# Reviewing mutations in a nanobody against Faecalicoccus MarR

This site on MarR, the multiple antibiotic resistance operon transcription repressor from Faecalicoccus, asks a binder to cover greasy helical surface while accommodating charges of both signs. The target's Phe37, Leu106, Leu110 and Ile113 share the site with acidic Glu41, Glu103 and Glu114 and basic Lys46. All structures and outcomes here are computed, and none rests on a binding measurement.

Target sequence, possibly one domain of the protein: MENRNAKILIGLSRNVHALHRQTAQLLLKHHITLSQFGVLEVLYSKGDLRIGEVQDKILSSTGTMPTILKNLERRQYIQKMVDPQDKRATKLHLLDKGKDLVEKVLPENLKQIEQYCSHLSEDEKEELIHLLKKLGGK

Starting nanobody: QVQLQESGGGLVQPGGSLRLSCAASGSINRLALVGWYRQAPGKQREPVAISKPGDSTDYAEPVKGRFTISRDNAQNKVYLQMNSLKPEDTAVYYCWLLRYFQIEESWGQGTQVTVSS

In silico complex, binder last:
Amino acid sequence: MENRNAKILIGLSRNVHALHRQTAQLLLKHHITLSQFGVLEVLYSKGDLRIGEVQDKILSSTGTMPTILKNLERRQYIQKMVDPQDKRATKLHLLDKGKDLVEKVLPENLKQIEQYCSHLSEDEKEELIHLLKKLGGK
Amino acid sequence: QVQLQESGGGLVQPGGSLRLSCAASGSINRLALVGWYRQAPGKQREPVAISKPGDSTDYAEPVKGRFTISRDNAQNKVYLQMNSLKPEDTAVYYCWLLRYFQIEESWGQGTQVTVSS
Repeated sequence: MENRNAKILIGLSRNVHALHRQTAQLLLKHHITLSQFGVLEVLYSKGDLRIGEVQDKILSSTGTMPTILKNLERRQYIQKMVDPQDKRATKLHLLDKGKDLVEKVLPENLKQIEQYCSHLSEDEKEELIHLLKKLGGK
Repeated sequence: QVQLQESGGGLVQPGGSLRLSCAASGSINRLALVGWYRQAPGKQREPVAISKPGDSTDYAEPVKGRFTISRDNAQNKVYLQMNSLKPEDTAVYYCWLLRYFQIEESWGQGTQVTVSS
């Protein structure tokens, strides 16, 4: 019985790592990291945001955000702007180059996820989703 | 944080039609998964119609050919056209949005659809 708890952890970890590797491989074709793409996607989905708001919505350390943003700005994926509602704050804006990249990549990534899950029947997907929610206390 | 508000529910006779509308408080772009779920009394909430990136849609088997999902990304709205309604379609209908990359899922408050003579 206790061996099943460790097997659950291993199973979750293996699948998350496999999905992230798949996404990173897709992004490599565009010379962009998973963290950099995360910034672009959150701006695409939510519009202009302050730097702290972007940081809170993606998986990155505080120590890497300035480097990520400098890279994206240099490559003209984003630009920094003064927040019109708080001139001490910086907002990030997704430029057309960044929008085009997200719109090209994300549908391909969703197809990869659909293929990854294709070994499961629709009933098995429903049960897995149910069990994952139960595991997290939802 | 997107807030979703449904409208268009009500009482309708069998064979009738309703159009549900969902207004989002923020951007619904072409890359979000958006759709409709329903929950009949005593049953679990179930997917009805899902609009996916890449112009793909999924419909639950009982509603295929009768229901049509559409979305207006410019106005941040999602629609469900429900034709040939049956008593079995009686449920609370929920608007739903998922941005999987941001681990964000949003639900509306629900709108009642009742199909009864």

Numbering runs sequentially along each chain, with no antibody scheme. Every mutation is in the binder. Each mutant is built on and compared with the working design, the best so far, which initially is the starting nanobody.

## p.Pro53Arg/p.Tyr100Arg

The binder's Pro53, in CDR2, rests on target Leu110. Its Tyr100, in CDR3, lies against target Leu106, Leu110 and Ile113 and hydrogen-bonds to Asn109. The mutant is predicted to bind far more weakly, and no reliable pose emerges. Placing positive charges on a mostly nonpolar patch is a plausible cause, though neither mutation is isolated.

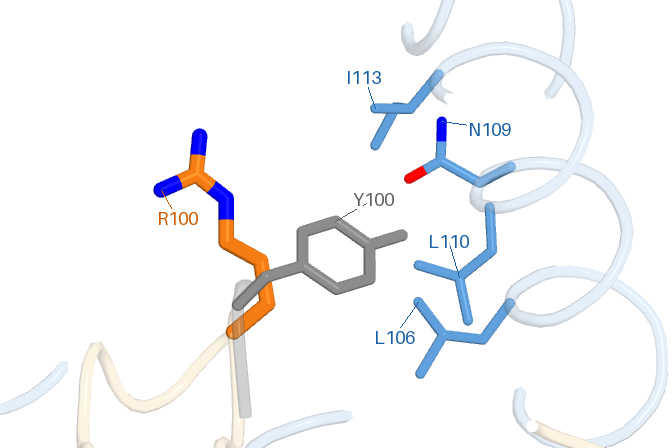
The p.Tyr100Arg mutation is laid onto the earlier pose, with the old side chain gray, the new one orange, and target Leu106, Asn109, Leu110 and Ile113 blue. Throughout, dashed lines are the polar contacts of just the one model drawn; only those that persist from model to model count as bonds in the text.

## p.Ile103Lys

The binder's Ile103, in CDR3, has no consistent partner on the target. With lysine here, predicted binding is reduced and the binder's placement becomes uncertain. The contacts offer no explanation.

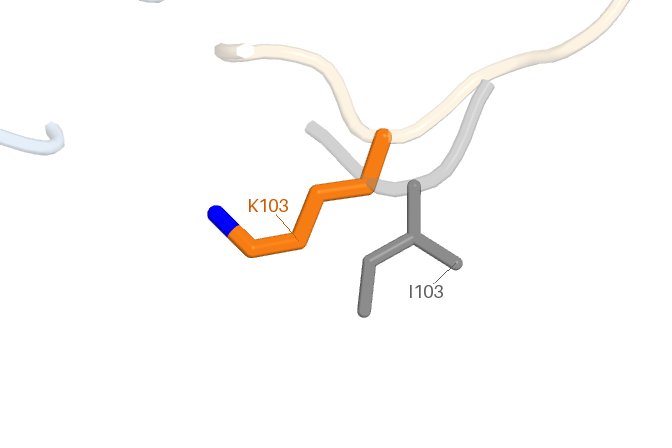
The p.Ile103Lys mutation is overlaid on the earlier pose, with no target residue near enough to draw.

## p.Arg99Gln

In CDR3, the binder's Arg99 sits near the like charge of target Lys46. Predicted binding is greatly reduced by glutamine, and the complex cannot be modelled with confidence. Removing an apparent repulsion is evidently not enough; arginine may support the loop in a way its contacts do not reveal.

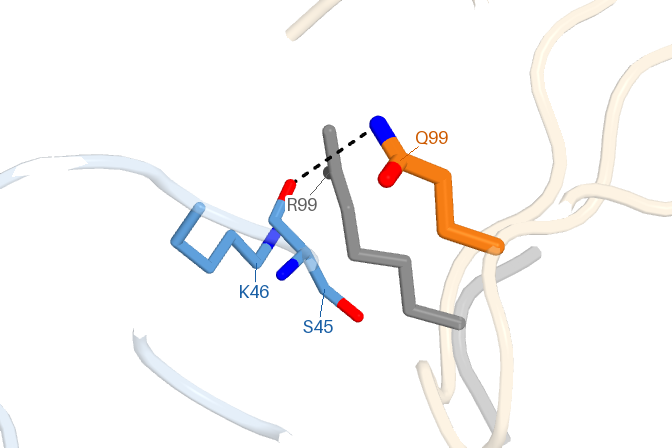
The p.Arg99Gln mutation is shown with target Ser45 and Lys46.

## p.Phe101Leu

The binder's Phe101, in CDR3, nestles among target Leu34, Phe37, Gly38, Glu41 and Leu106. The leucine mutant is predicted to bind much more weakly and has no dependable pose. Leucine remains hydrophobic, but it probably lacks the reach and flat surface to fill this pocket.

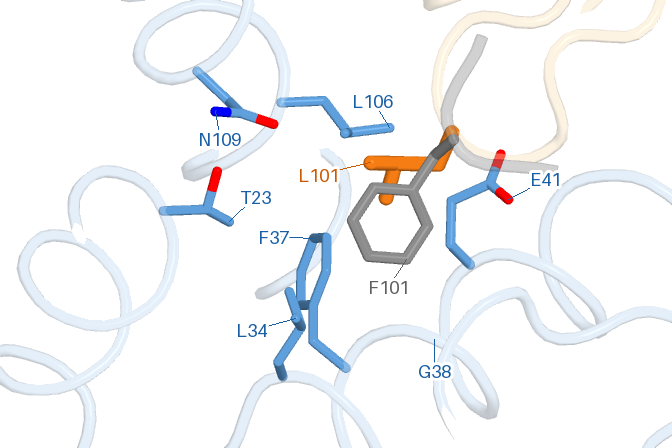
The p.Phe101Leu mutation is shown amid target Leu34, Phe37, Gly38, Glu41 and Leu106.

## p.Asn29Thr/p.Arg30Lys/p.Leu31Ile

In the binder's CDR1, Asn29 leans on target Tyr44 and hydrogen-bonds to its backbone, while Arg30 only grazes Tyr44 and Glu103. Binder Leu31 touches target Tyr44, Val102, Glu103, Leu106 and Pro107. Predicted binding is improved, and this mutant becomes the working design.

Thr29 stays against target Tyr44 without the hydrogen bond, and Ile31 retains target Tyr44, Val102 and Leu106. Lys30 forms a salt bridge with target Glu103. That pairing may outweigh the lost contacts, but the gain belongs to the mutations as a set.

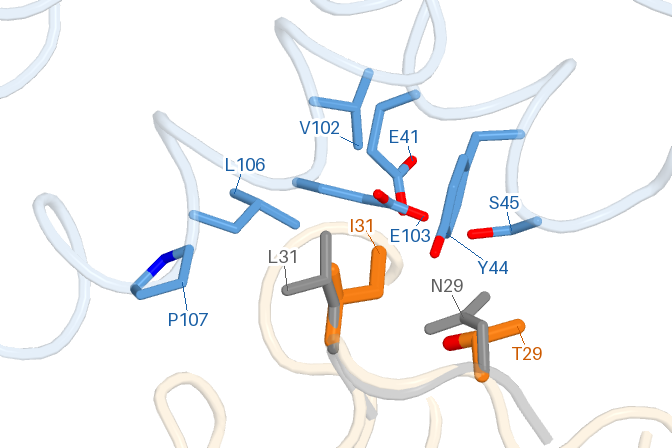
The p.Asn29Thr and p.Leu31Ile mutations are shown near target Tyr44, Val102, Glu103, Leu106 and Pro107.

## p.Phe101Arg/p.Gln102Leu

Binder Phe101 now contacts target Leu34, Phe37 and Glu41, and its CDR3 neighbour Gln102 touches and hydrogen-bonds to the same glutamate. The mutant is predicted to bind more tightly, so both mutations are carried forward.

Arg101 lies along target Phe37 and Leu106 and forms a salt bridge with Glu41, while Leu102 meets target Val42. Binder Tyr100 loses a hydrogen bond to the backbone of target Leu106. The pair seems to trade roles, with long arginine satisfying the acid and leucine covering nonpolar surface, although their contributions cannot be separated.

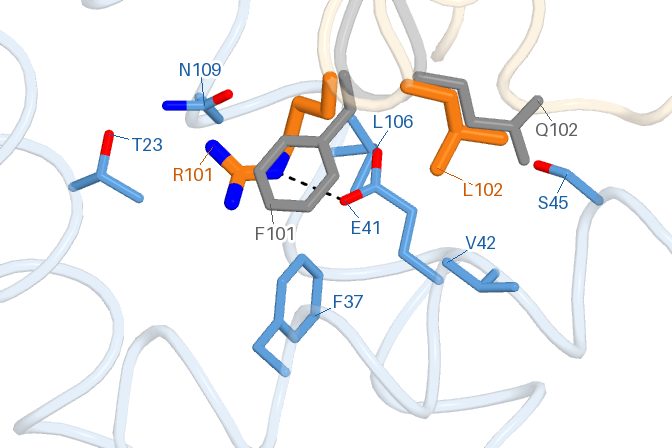
The p.Phe101Arg and p.Gln102Leu mutations are shown with target Phe37, Glu41, Val42 and Leu106.

## p.Leu33Phe/p.Tyr100Met/p.Arg101Asn

The binder's Leu33, in CDR1, touches target Leu110. Its Tyr100 lies on target Leu106, Asn109 and Ile113, hydrogen-bonding to Asn109 and the Leu110 backbone, and its Arg101 pairs with target Glu41 beside Phe37 and Leu106. Predicted binding falls sharply, leaving no trustworthy pose. Methionine lacks the hydroxyl, asparagine is short and neutral, and phenylalanine adds bulk; any of these could contribute.

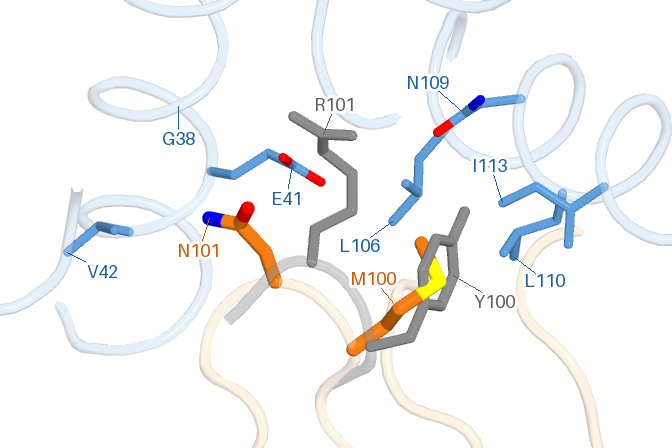
The p.Tyr100Met and p.Arg101Asn mutations are shown with target Glu41, Leu106, Asn109, Leu110 and Ile113.

## p.Tyr100Leu

This mutation alone replaces the binder tyrosine that spans target Leu106 to Ile113 and hydrogen-bonds to Asn109 and the Leu110 backbone. The mutant is predicted to bind more weakly.

Leu100 keeps only target Ile113. Nearby, binder Arg99 leaves target Ser45 and binder Arg101 leaves target Phe37, though binder Leu102 gains target Lys46. Tyrosine's combination of a broad ring and hydrogen bonding appears to help seat the whole loop.

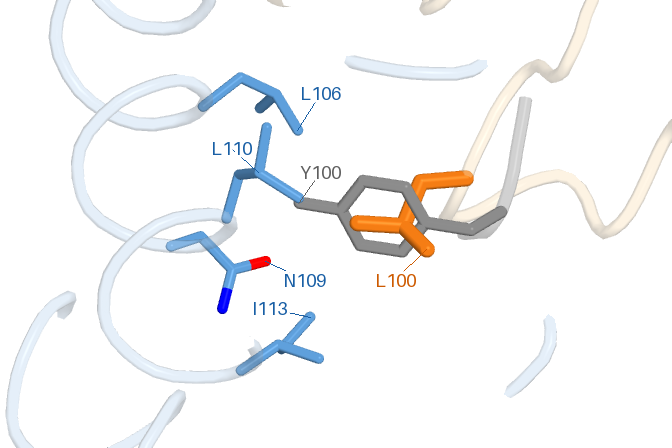
The p.Tyr100Leu mutation is shown against target Leu106, Asn109, Leu110 and Ile113.

## p.Arg101Trp

Binder Arg101 contacts target Phe37 and Leu106 and makes the salt bridge to Glu41. With tryptophan in its place, predicted binding is improved, giving a new working design.

Trp101 reaches target Thr23, Leu34, Phe37, Gly38, Glu41 and Leu106 and hydrogen-bonds to Asn109. Binder Ile31 and Leu102 also gain contact with target Glu41, and Leu102 with target Lys46. Filling the pocket with a large ring that carries a hydrogen-bond donor seems worth more than the salt bridge.

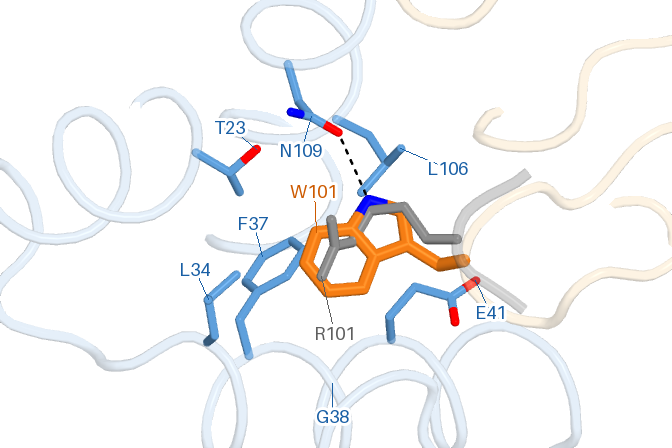
The p.Arg101Trp mutation is shown among target Thr23, Leu34, Phe37, Gly38, Glu41, Leu106 and Asn109.

## p.Pro53Thr/p.Leu102Pro

Binder Pro53 sits on target Pro107 and Leu110, and binder Leu102 on target Glu41, Val42 and Lys46. Together the mutations greatly reduce predicted binding, and no convincing pose is found. Removing a proline from one loop and adding one to another could distort either backbone, so the cause remains unassigned.

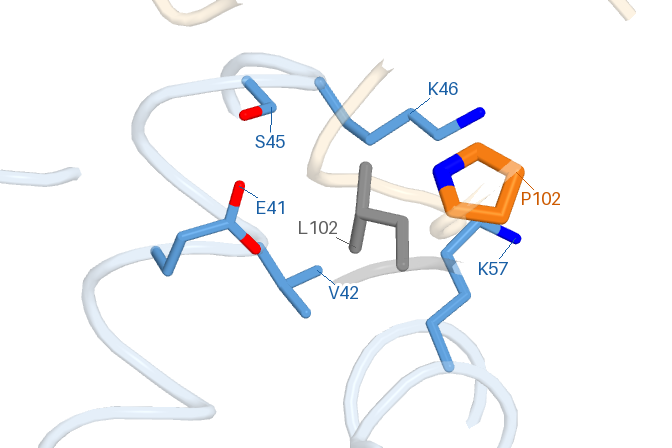
The p.Leu102Pro mutation is placed on the earlier pose beside target Glu41, Val42 and Lys46.

## p.Leu102Glu

The binder's Leu102 covers target Val42, between Glu41 and Lys46. The glutamate mutant is predicted to bind far more weakly, with no well-defined placement. Although an acid could in principle pair with target Lys46, repulsion from Glu41 and the loss of nonpolar packing probably dominate.

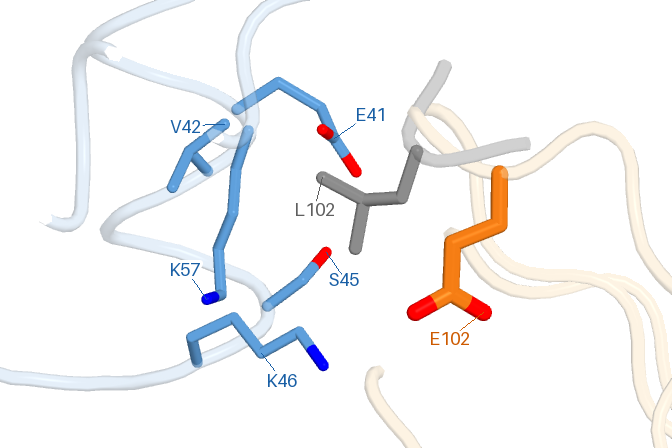
The p.Leu102Glu mutation is overlaid on the earlier pose near target Glu41, Val42 and Lys46.

## p.Ile31Val

Binder Ile31 fits against target Glu41, Tyr44, Val102 and Leu106. Shortening it to valine reduces predicted binding. Val31 keeps target Tyr44 and Leu106 but no longer reaches Glu41 or Val102, suggesting that one carbon less leaves this hollow underfilled.

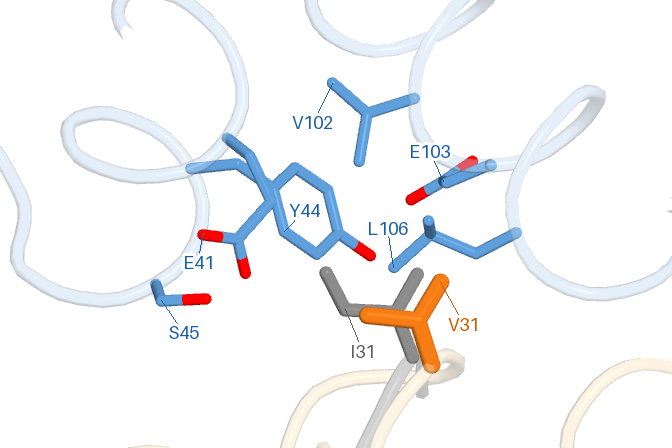
The p.Ile31Val mutation is shown with target Glu41, Tyr44, Val102 and Leu106.

## p.Ile103Lys

In the current working design, binder Ile103 rests against Leu59 in a target loop. The lysine mutant is predicted to bind more tightly and becomes the working design.

Lys103 scarcely brushes target Leu59, so its contacts do not explain the gain. The same mutation reduced predicted binding in the starting nanobody, which suggests that its effect depends on the surrounding residues.

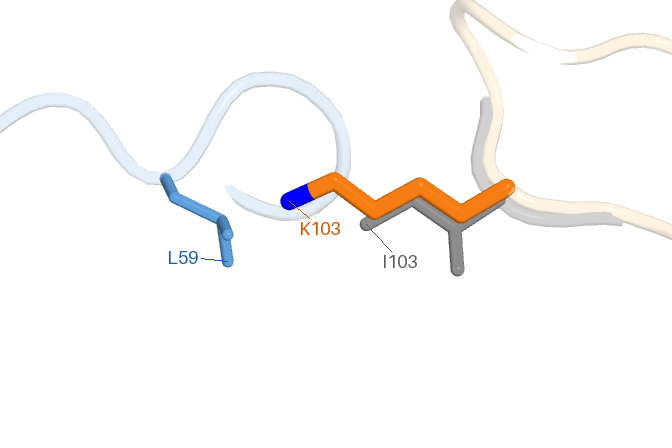
The p.Ile103Lys mutation is shown beside target Leu59.

## p.Thr29Arg/p.Tyr100Ile

Binder Thr29 touches target Tyr44, while binder Tyr100 retains its packing and hydrogen bonds along target Leu106 to Ile113. Predicted binding is much reduced.

Arg29 still meets target Tyr44, but Ile100 only skims target Leu110 and Ile113. Binder Lys30 loses packing on target Glu103, as does binder Leu102 on target Glu41. Losing tyrosine is the likelier cause, given the leucine mutant at that position, though arginine may add to it.

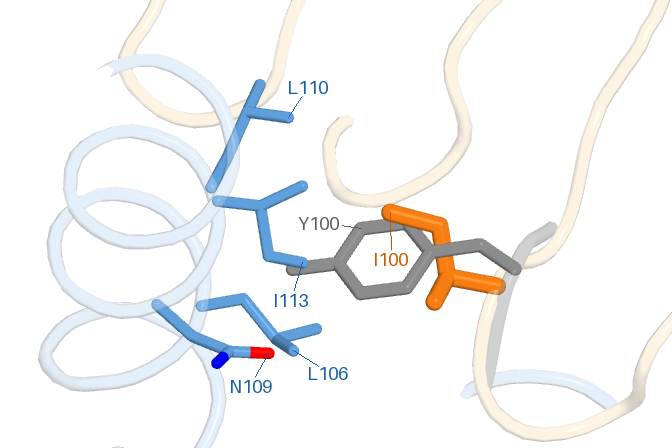
The p.Tyr100Ile mutation is shown with target Leu106, Asn109, Leu110 and Ile113.

## p.Thr29Leu/p.Lys30Asn/p.Gly54Glu

Binder Thr29 lies on target Tyr44, binder Lys30 pairs with target Glu103, and binder Gly54, in CDR2, hardly touches target Pro107. This mutant is predicted to bind much more weakly.

Leu29 keeps target Tyr44 and Glu54 gains a salt bridge to target Lys111, but Asn30 has no steady partner. Binder Ile31 loses target Val102, binder Lys52 loses target Leu110, and binder Tyr100 loses its hydrogen bond to target Asn109. The new charge pair apparently cannot offset this wider loosening, which no single mutation can be shown to cause.

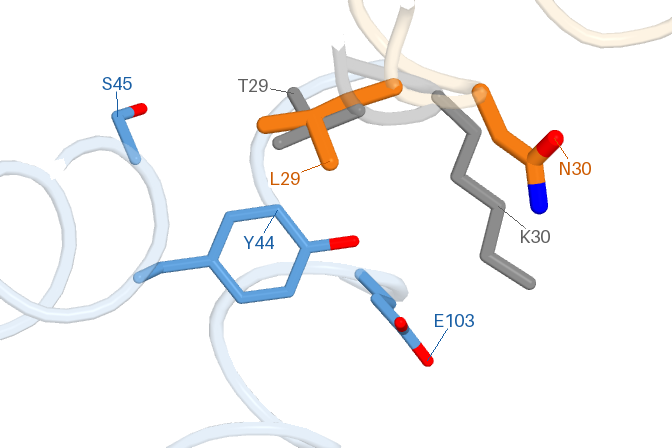
The p.Thr29Leu and p.Lys30Asn mutations are shown near target Tyr44, Ser45 and Glu103.

## p.Leu102Phe

Binder Leu102 now contacts target Glu41, Val42, Ser45 and Lys46. Phenylalanine brings a large drop in predicted binding.

The ring keeps target Glu41 and Val42 but exchanges Ser45 and Lys46 for Lys57. Elsewhere, binder Ile31 leaves target Glu103, binder Tyr100 loses its hydrogen bond to the target Leu110 backbone, and binder Glu105 loses its salt bridge to target Lys133. The extra bulk may shift the binder's seating.

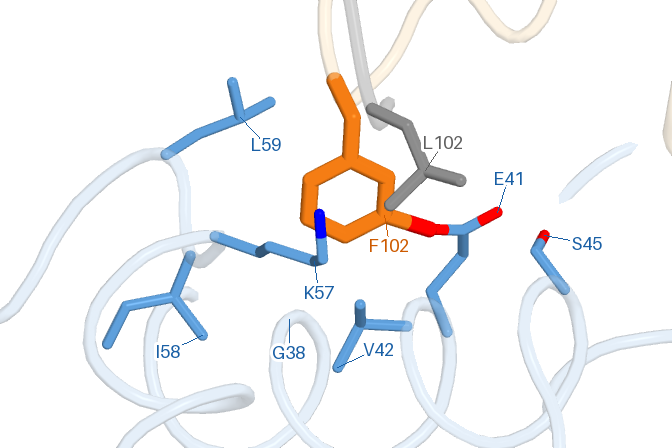
The p.Leu102Phe mutation is shown with target Glu41, Val42, Ser45 and Lys57.

## p.Lys30Arg/p.Tyr100Lys/p.Leu102Ile

Binder Lys30 pairs with target Glu103, binder Tyr100 packs and hydrogen-bonds around target Asn109, and binder Leu102 covers target Val42 and its neighbours. Predicted binding is greatly reduced, and the pose is unresolved. Replacing tyrosine with charged lysine is the most drastic change and a reasonable suspect, but the conservative mutations are not cleared.

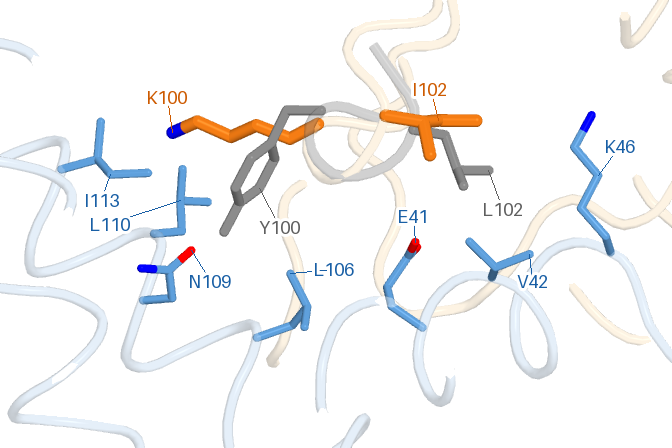
The p.Tyr100Lys and p.Leu102Ile mutations are laid onto the earlier pose, with target Glu41, Val42, Leu106, Asn109 and Ile113.

## p.Leu102Tyr

Tyrosine replaces the binder leucine that lies against target Glu41, Val42, Ser45 and Lys46. The mutant is predicted to bind far more weakly.

Tyr102 touches target Val42, Ser45 and Lys46 and hydrogen-bonds to the Val42 backbone, but leaves Glu41. Binder Trp101 loses target Gly38 and binder Ile31 loses target Glu103, while a like-charge approach between binder Asp58 and target Glu114 disappears. As with phenylalanine, the ring seems to disturb packing elsewhere, at a cost the hydrogen bond does not repay.

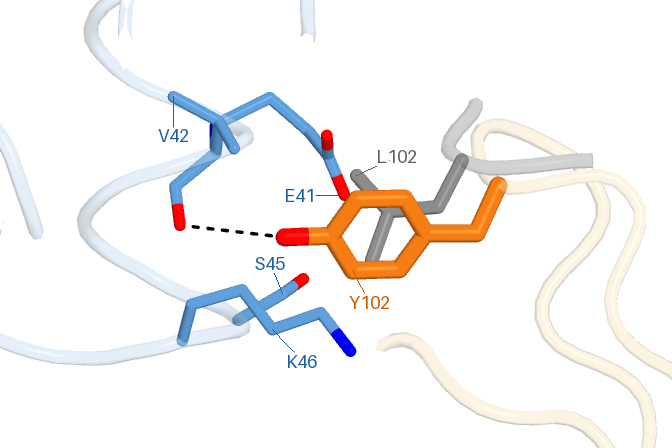
The p.Leu102Tyr mutation is shown with target Glu41, Val42, Ser45 and Lys46.

## The resulting design and what the site favors

The best design overall is p.Asn29Thr/p.Arg30Lys/p.Leu31Ile/p.Phe101Trp/p.Gln102Leu/p.Ile103Lys. It is predicted to bind far more tightly than the starting nanobody, and its interface is modelled with confidence.

Final nanobody: QVQLQESGGGLVQPGGSLRLSCAASGSITKIALVGWYRQAPGKQREPVAISKPGDSTDYAEPVKGRFTISRDNAQNKVYLQMNSLKPEDTAVYYCWLLRYWLKEESWGQGTQVTVSS

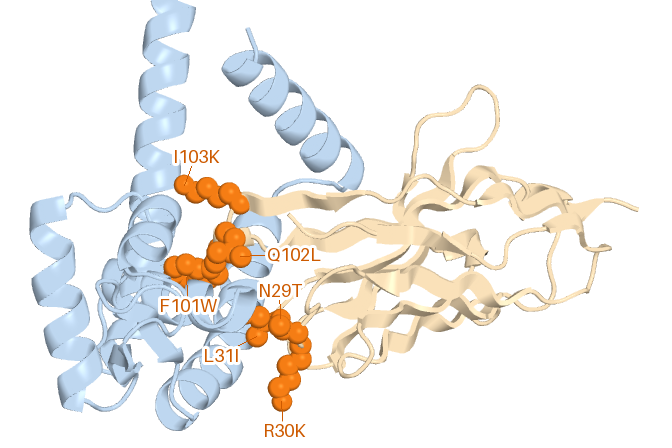
The whole final complex has the target pale blue, the binder pale orange, and side chains that differ from the start as orange spheres.

The predictions favor an interface centred on binder positions 100 to 102. Position 100 suits tyrosine, which covers target Leu106 and Ile113 while hydrogen-bonding to Asn109. Position 101 needs a large side chain, preferably tryptophan, for the pocket around target Phe37 and Gly38. Position 102 suits leucine, a moderately sized nonpolar cover for target Val42.

Around this core, the models favor isoleucine over valine at binder position 31, against target Tyr44 and Leu106, and arginine over glutamine at 99. Binder Lys103 helps only in the later background. Binder Thr29 and Lys30, the latter pairing with target Glu103, are supported only as part of a set. Binder Leu33 and Pro53 cover target Leu110, and binder Lys52, Glu104 and Glu105 pair with target Glu114, Lys46 and Lys133, respectively, but none is tested alone.

The predictions argue against replacing the binder's Tyr100, shortening its side chains at 31 or 101, and putting an acid or an aromatic ring at 102. They also disfavor gaining a salt bridge or hydrogen bond at the expense of the surrounding packing.